Client: The target is a glutaredoxin from Pseudomonadota, with this sequence: MAKVEIYTKAYCPYCTHALALLKSKSADYNEIKIDGDMAMRSAMIERSNGGYTVPQIFINDVLVGGCDQLVALERSNQLDALLDAK

The starting binder is a nanobody: EVQLVESGGGLVQPGGSLTLSCAASGFSFSFYTMAWYRQAPGKKRELVAGINVNGSTKYMDSVKGRFTISRDNAKNSVYLQMNSLRAEDTAVYYCATSTSAFDISSSKFYSLWGQGTLVTVSS

The two are predicted to dock like this:
Amino acid sequence: MAKVEIYTKAYCPYCTHALALLKSKSADYNEIKIDGDMAMRSAMIERSNGGYTVPQIFINDVLVGGCDQLVALERSNQLDALLDAK
Amino acid sequence: EVQLVESGGGLVQPGGSLTLSCAASGFSFSFYTMAWYRQAPGKKRELVAGINVNGSTKYMDSVKGRFTISRDNAKNSVYLQMNSLRAEDTAVYYCATSTSAFDISSSKFYSLWGQGTLVTVSS
């Protein structure tokens, strides 16, 4: 299964939706919570080249983006193949 | 080995057409944004067109309506159809792969580049 990293915070409906989708695929994701962690928030922003909203999702170090981008991969039948990549 | 190989460049008259091809080997680019850049003599490399994982495209203003980028993931290839060519389109054209699935514009993400193919537009 692919390496999945997802940056989240509390009270985030888009984060909840993205996590539910990843769970439905049985993805082994690493959730990185940024609540009250300015260093972690800054790392997320730098890694995504300025993406300051959550969620931010990386699969095998490819920047996917947020919930809408993850859903777009699912709608186009590309998410399973990306998650099955080494 | 991982590489991008461009082809299809050449000499063409103004108003003519060319199709550039870029083939990836050693990896699958299916989940990456792909782009064509160009560099004219004495000028900085500039983004011409890009296409993301979803097939969404972006073009520099001067080529809109004349150039079309497309991808064929089954053939691990990306193409640039260039119509109504002008002298100012003369440049070396480069294929590039991004580490972003969706972001076309951020040059920071383009990490793998081909060797380039020369397009000369002259009367």

Numbering each chain sequentially, how does it sit?

Consultant: Every structure and outcome here is a prediction, since none of these binders has been made or assayed. In the binder's CDR3 loop, Thr99 and Ala101 form backbone-to-backbone hydrogen bonds with Leu63 on a target strand, while Phe102 lies between that strand and a helix. Binder Ser106, Lys108 and Phe109 gather around target Asn49, in a loop.

From CDR1, Phe31 meets a helical patch and Tyr32 rests on target Val62. From CDR2, Val53 contacts target Leu73 and hydrogen-bonds through its backbone to target Gln78.

Client: Binder Phe102 touches target Val64, Gln69 and Leu73. What does Phe102Tyr do?

Consultant: It scores far below the starting design, our current lead, and has no reliable pose. Tyrosine adds only a hydroxyl, which may lack room or a hydrogen-bonding partner in this largely nonpolar site.

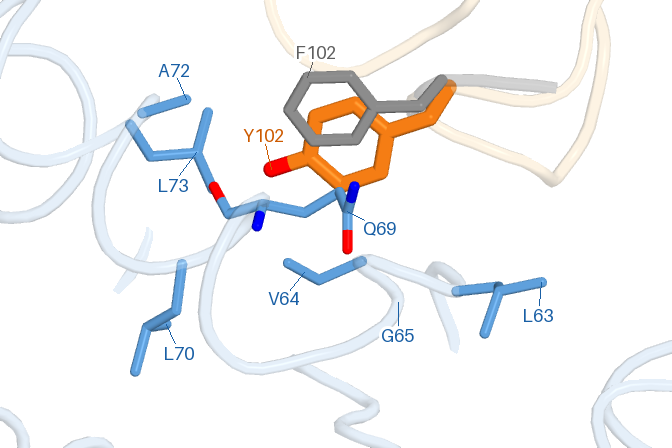
Phe102Tyr is overlaid on the lead's pose, with the old side chain gray, the new one orange, and target residues including Val64, Gln69 and Leu73 blue. Each close-up shows one of several predicted models, with close polar atoms joined by dashes; only those that persist from model to model count as bonds in the text.

Client: And Phe31Ile? That ring lies against target Gln78, Ala81 and Leu82.

Consultant: This variant falls far below the lead, and its placement is uncertain. Isoleucine is hydrophobic too, but probably cannot cover the helical surface as a broad ring does.

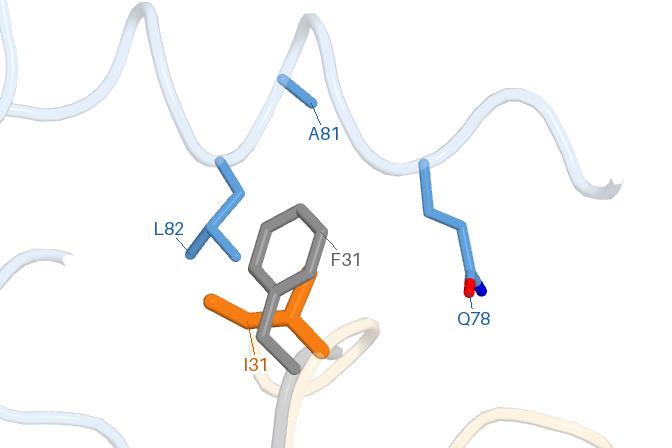
Phe31Ile is shown with target Gln78, Ala81 and Leu82.

Client: What about Phe102Leu, replacing the ring between target Val64 and Leu73?

Consultant: It scores far below the lead. No dependable pose emerges, so I can only infer that leucine fills the space between strand and helix less completely.

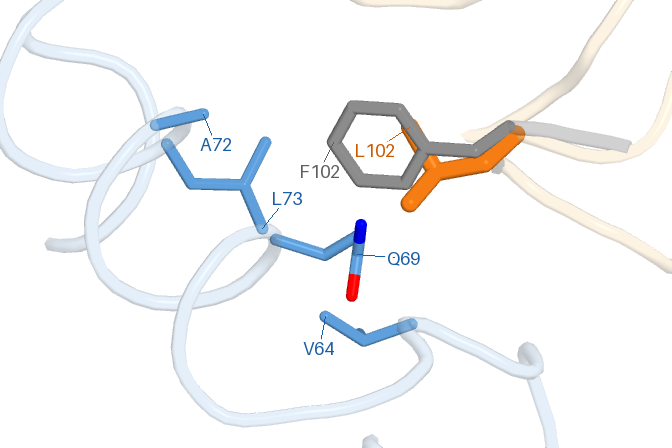
Phe102Leu is overlaid on the lead's pose beside target Val64, Gln69 and Leu73.

Client: How does Phe102Ile fare at the same spot?

Consultant: Far below the lead as well, with no trustworthy contacts. Isoleucine branches nearer the backbone than leucine, but may likewise lack the ring's reach and flat face.

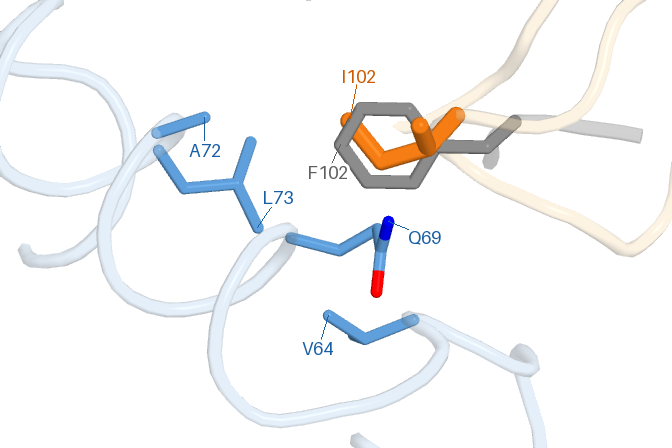
Phe102Ile appears with target Val64, Gln69, Ala72 and Leu73.

Client: Binder Ser100 only grazes target Val62 and Leu63. What happens with Ser100Tyr?

Consultant: The variant lands far below the lead and cannot be placed with confidence. A bulky ring might disturb the backbone hydrogen bonds made by its neighbours on either side.

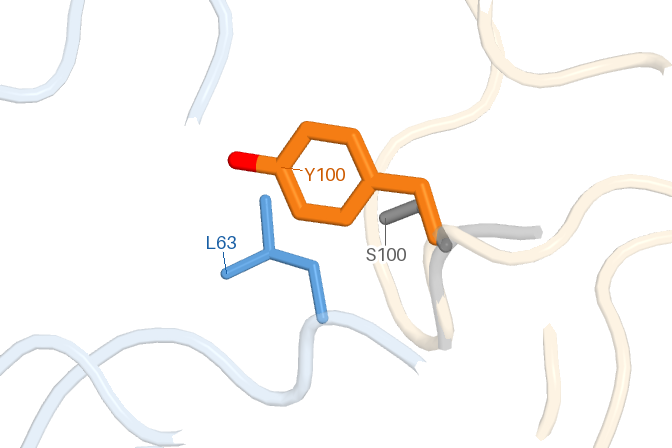
Ser100Tyr is drawn beside target Leu63.

Client: Binder Lys108 hydrogen-bonds to the backbone of target Glu46 and leans on target Asn49. What of Lys108Leu?

Consultant: That scores far below the lead, without a settled pose. Leucine's side chain cannot donate a hydrogen bond, so losing that link is a plausible cause.

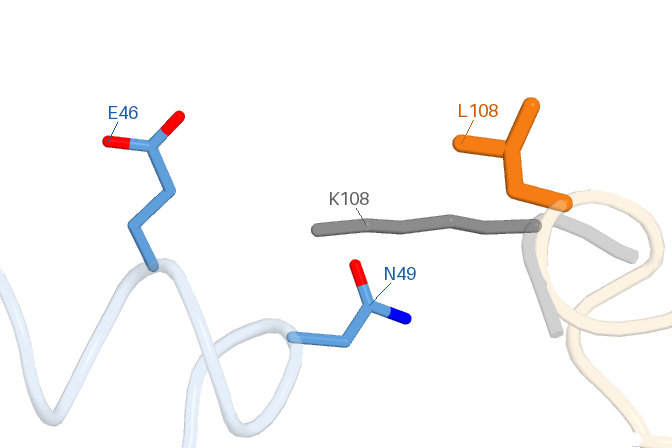
Lys108Leu is overlaid on the lead's pose near target Glu46 and Asn49.

Client: Binder Ala101 pairs its backbone with target Leu63. How does Ala101Val do?

Consultant: It scores below the lead, and its docking is uncertain. Valine retains the backbone groups, but its extra methyls may hinder the close approach that pairing needs.

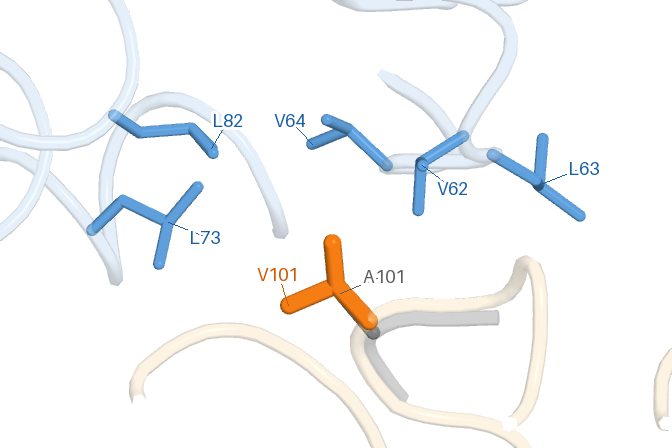
Ala101Val is shown among target Val62, Leu63, Val64, Leu73 and Leu82.

Client: What about Tyr32Trp, where the tyrosine rests on target Val62?

Consultant: The change puts it far below the lead. There is no reliable structure to explain why, though the larger indole may fit poorly against the strand.

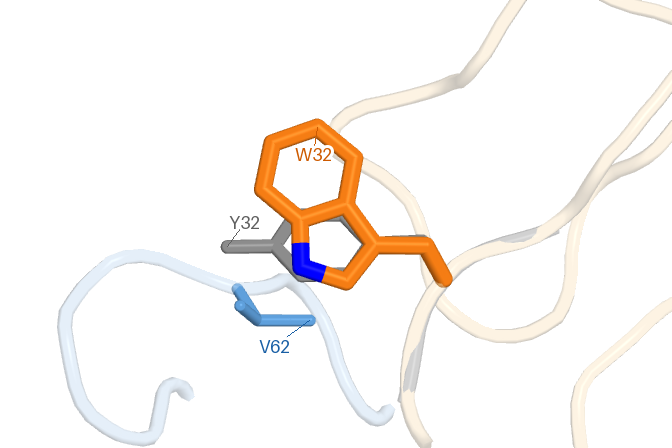
Tyr32Trp is overlaid on the lead's pose next to target Val62.

Client: Binder Ser106 hydrogen-bonds to target Asn49. What does Ser106Asp give?

Consultant: A variant far below the lead, with its position unresolved. Aspartate could accept a hydrogen bond from asparagine, but its added size and charge may be costly here.

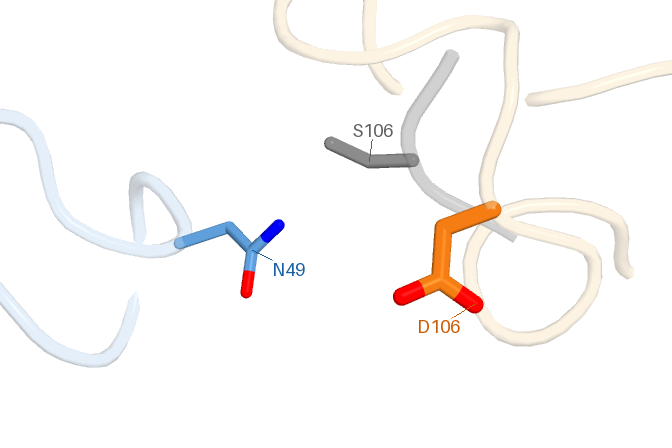
Ser106Asp is overlaid on the lead's pose by target Asn49.

Client: And Ser100Val, at the serine that brushes target Val62 and Leu63?

Consultant: It scores far below the lead and yields no convincing pose. Like tyrosine, valine adds nonpolar bulk, which may alter the shape of this stretch of CDR3.

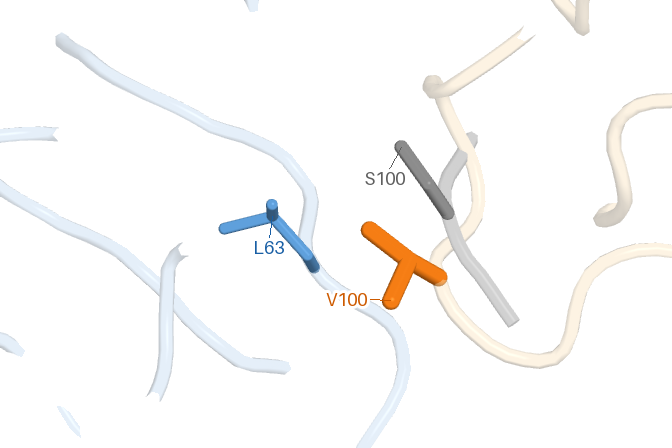
Ser100Val is overlaid on the lead's pose alongside target Leu63.

Client: How about Ala101Thr, where the backbone bonds to target Leu63?

Consultant: This comes out far below the lead, with no clear placement. Threonine branches at its beta carbon as valine does, so both results suggest limited room.

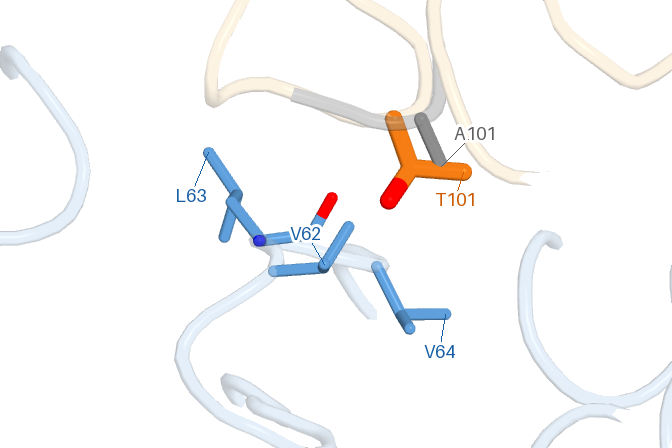
Ala101Thr is overlaid on the lead's pose with target Val62, Leu63 and Val64.

Client: What does Phe102Thr do to the packing against target Val64, Gln69 and Leu73?

Consultant: The variant scores far below the lead, and its contacts cannot be read reliably. A small polar residue would presumably leave much of that surface uncovered.

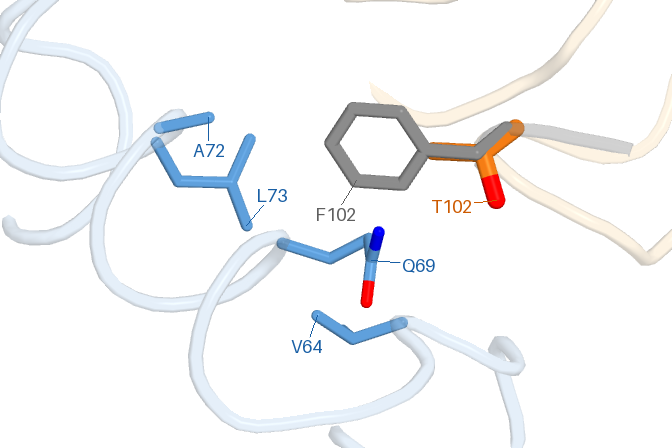
Phe102Thr is overlaid on the lead's pose among target Val64, Gln69 and Leu73.

Client: Binder Thr99 also pairs its backbone with target Leu63. What about Thr99Arg?

Consultant: It scores above the starting design and becomes the current lead. The backbone hydrogen bond persists. Arginine might benefit from the negative charge of nearby target Asp61, but no salt bridge is evident, so the contacts do not explain the gain.

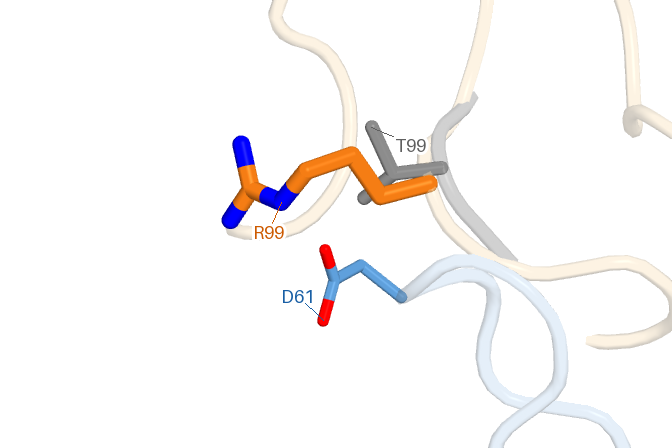
Thr99Arg is shown with target Asp61.

Client: With Arg99 kept, how does Asn54Ile fare? That CDR2 asparagine skims target Ala72, Ser76 and Gln78.

Consultant: Above the current lead, so it is carried forward. Isoleucine touches the same residues just as lightly, while binder Phe102 gains contact with target Ala72. A nonpolar residue here may help the binder settle against the helix.

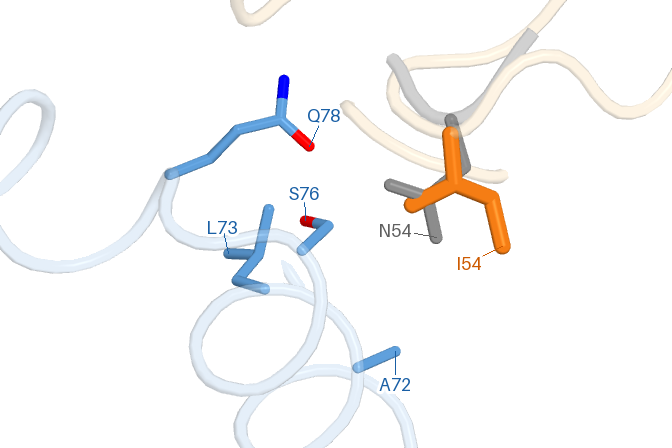
Asn54Ile appears with target Ala72, Leu73, Ser76 and Gln78.

Client: In this lead, binder Phe31 sits on target Ala81 and Leu82. What happens with Phe31Thr?

Consultant: It drops far below the lead. The binder adopts a different pose, with its Thr31 against target Val62. Together with the isoleucine result, this suggests that the ring helps hold the binder's orientation.

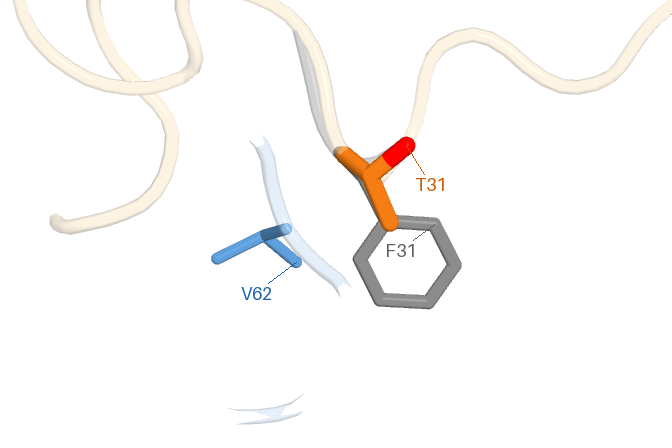
Phe31Thr is drawn near target Val62, with the earlier binder overlaid on the variant's pose.

Client: What about Ser100Asn, given the serine's faint contact with target Val62 and Leu63?

Consultant: It scores about level with the lead, so serine stays. Asparagine rests against target Leu63 without an evident benefit. Compared with tyrosine and valine, tried on the starting design, a compact polar residue seems easier to accommodate.

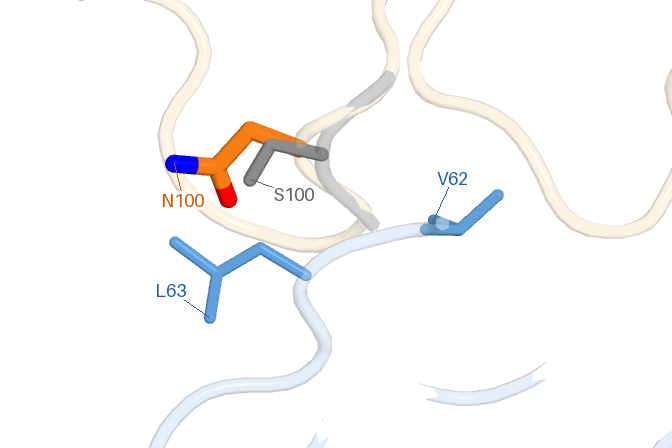
Ser100Asn is shown beside target Val62 and Leu63.

Client: Binder Phe109 contacts target Ser48, Asn49 and Leu63. How does Phe109Leu do?

Consultant: This variant scores above the lead and replaces it. Leucine keeps target Asn49 and Leu63 but gives up Ser48. Binder Ser100 now presses against target Leu63, while binder Ser106 loses its hydrogen bond to target Asn49. The smaller side chain may let CDR3 lie closer to the strand.

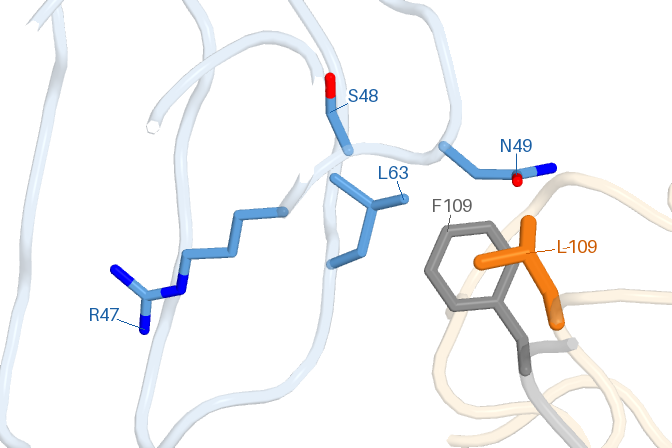
Phe109Leu appears with target Arg47, Ser48, Asn49 and Leu63.

Client: Binder Phe102 now touches target Val64, Gln69, Ala72 and Leu73. What of Phe102Arg?

Consultant: It falls far below the current lead, with no credible pose. Arginine has length, but its charge is probably expensive to bury among these mostly nonpolar side chains.

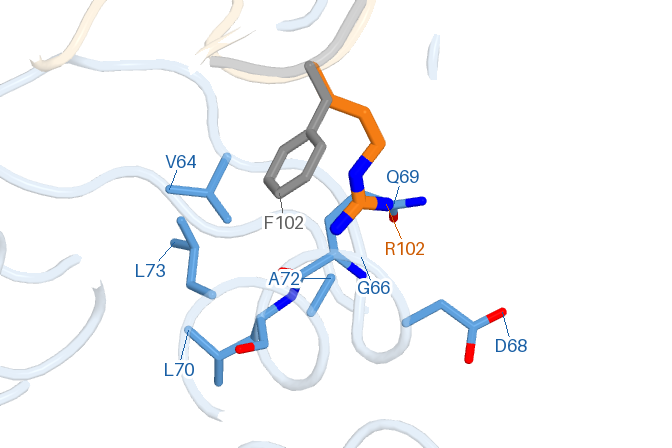
Phe102Arg is overlaid on the lead's pose near target Val64, Asp68, Gln69, Ala72 and Leu73.

Client: And Phe102Val, against that same patch?

Consultant: Far below the lead, so phenylalanine stays. Valine retains only target Gln69, and binder Val53 loses both its contact with target Leu73 and its hydrogen bond to target Gln78. Binder Ile54 picks up target Ala72 and Leu73, and binder Phe31 reaches target Ala85, but this rearrangement apparently cannot make up for the ring.

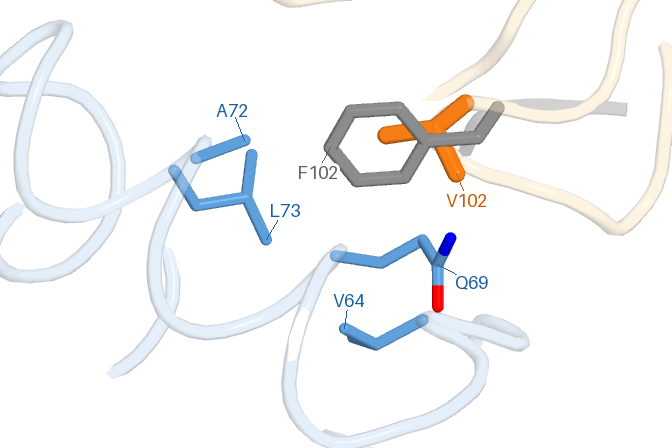
Phe102Val is drawn with target Val64, Gln69, Ala72 and Leu73.

Client: Which design ranks highest overall?

Consultant: The one combining Thr99Arg, Asn54Ile and Phe109Leu. It scores far above the start and has a confidently predicted interface, in which binder Ile54 rests against target Ser76.

Its sequence is: EVQLVESGGGLVQPGGSLTLSCAASGFSFSFYTMAWYRQAPGKKRELVAGINVIGSTKYMDSVKGRFTISRDNAKNSVYLQMNSLRAEDTAVYYCATSRSAFDISSSKLYSLWGQGTLVTVSS

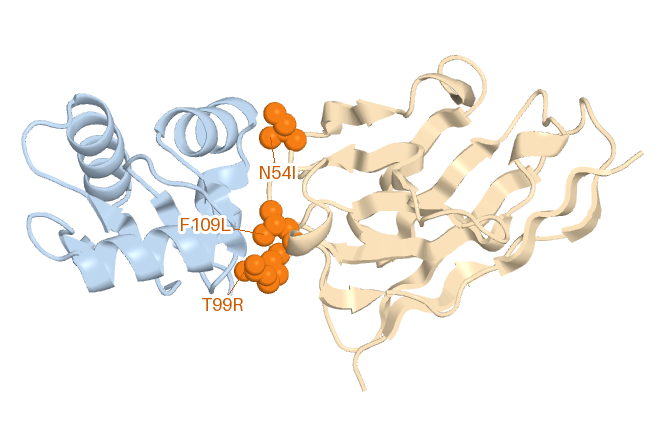
The whole complex shows the target in pale blue, the binder in pale orange, and the side chains that differ from the start as orange spheres.

Client: So what does this target want from a binder?

Consultant: The predictions favor backbone pairing with a target strand, supported by well-fitted hydrophobic side chains. Binder positions 99 and 101 pair with target Leu63. Arginine is preferred to threonine at 99, a compact polar residue suits 100, and alanine does better than beta-branched residues at 101.

Phenylalanine is favored at binder 102, between target Val64 and the helix bearing Leu73, and at binder 31, on target Ala81 and Leu82. Aliphatic and polar replacements score far lower at both. Rings are not preferred everywhere, though: leucine outranks phenylalanine at binder 109. In CDR2, nonpolar Ile54 is favored beside Val53.

The predictions also argue against tryptophan at binder 32, tyrosine or valine at 100, aspartate at 106, and trading the hydrogen-bonding lysine at 108 for leucine.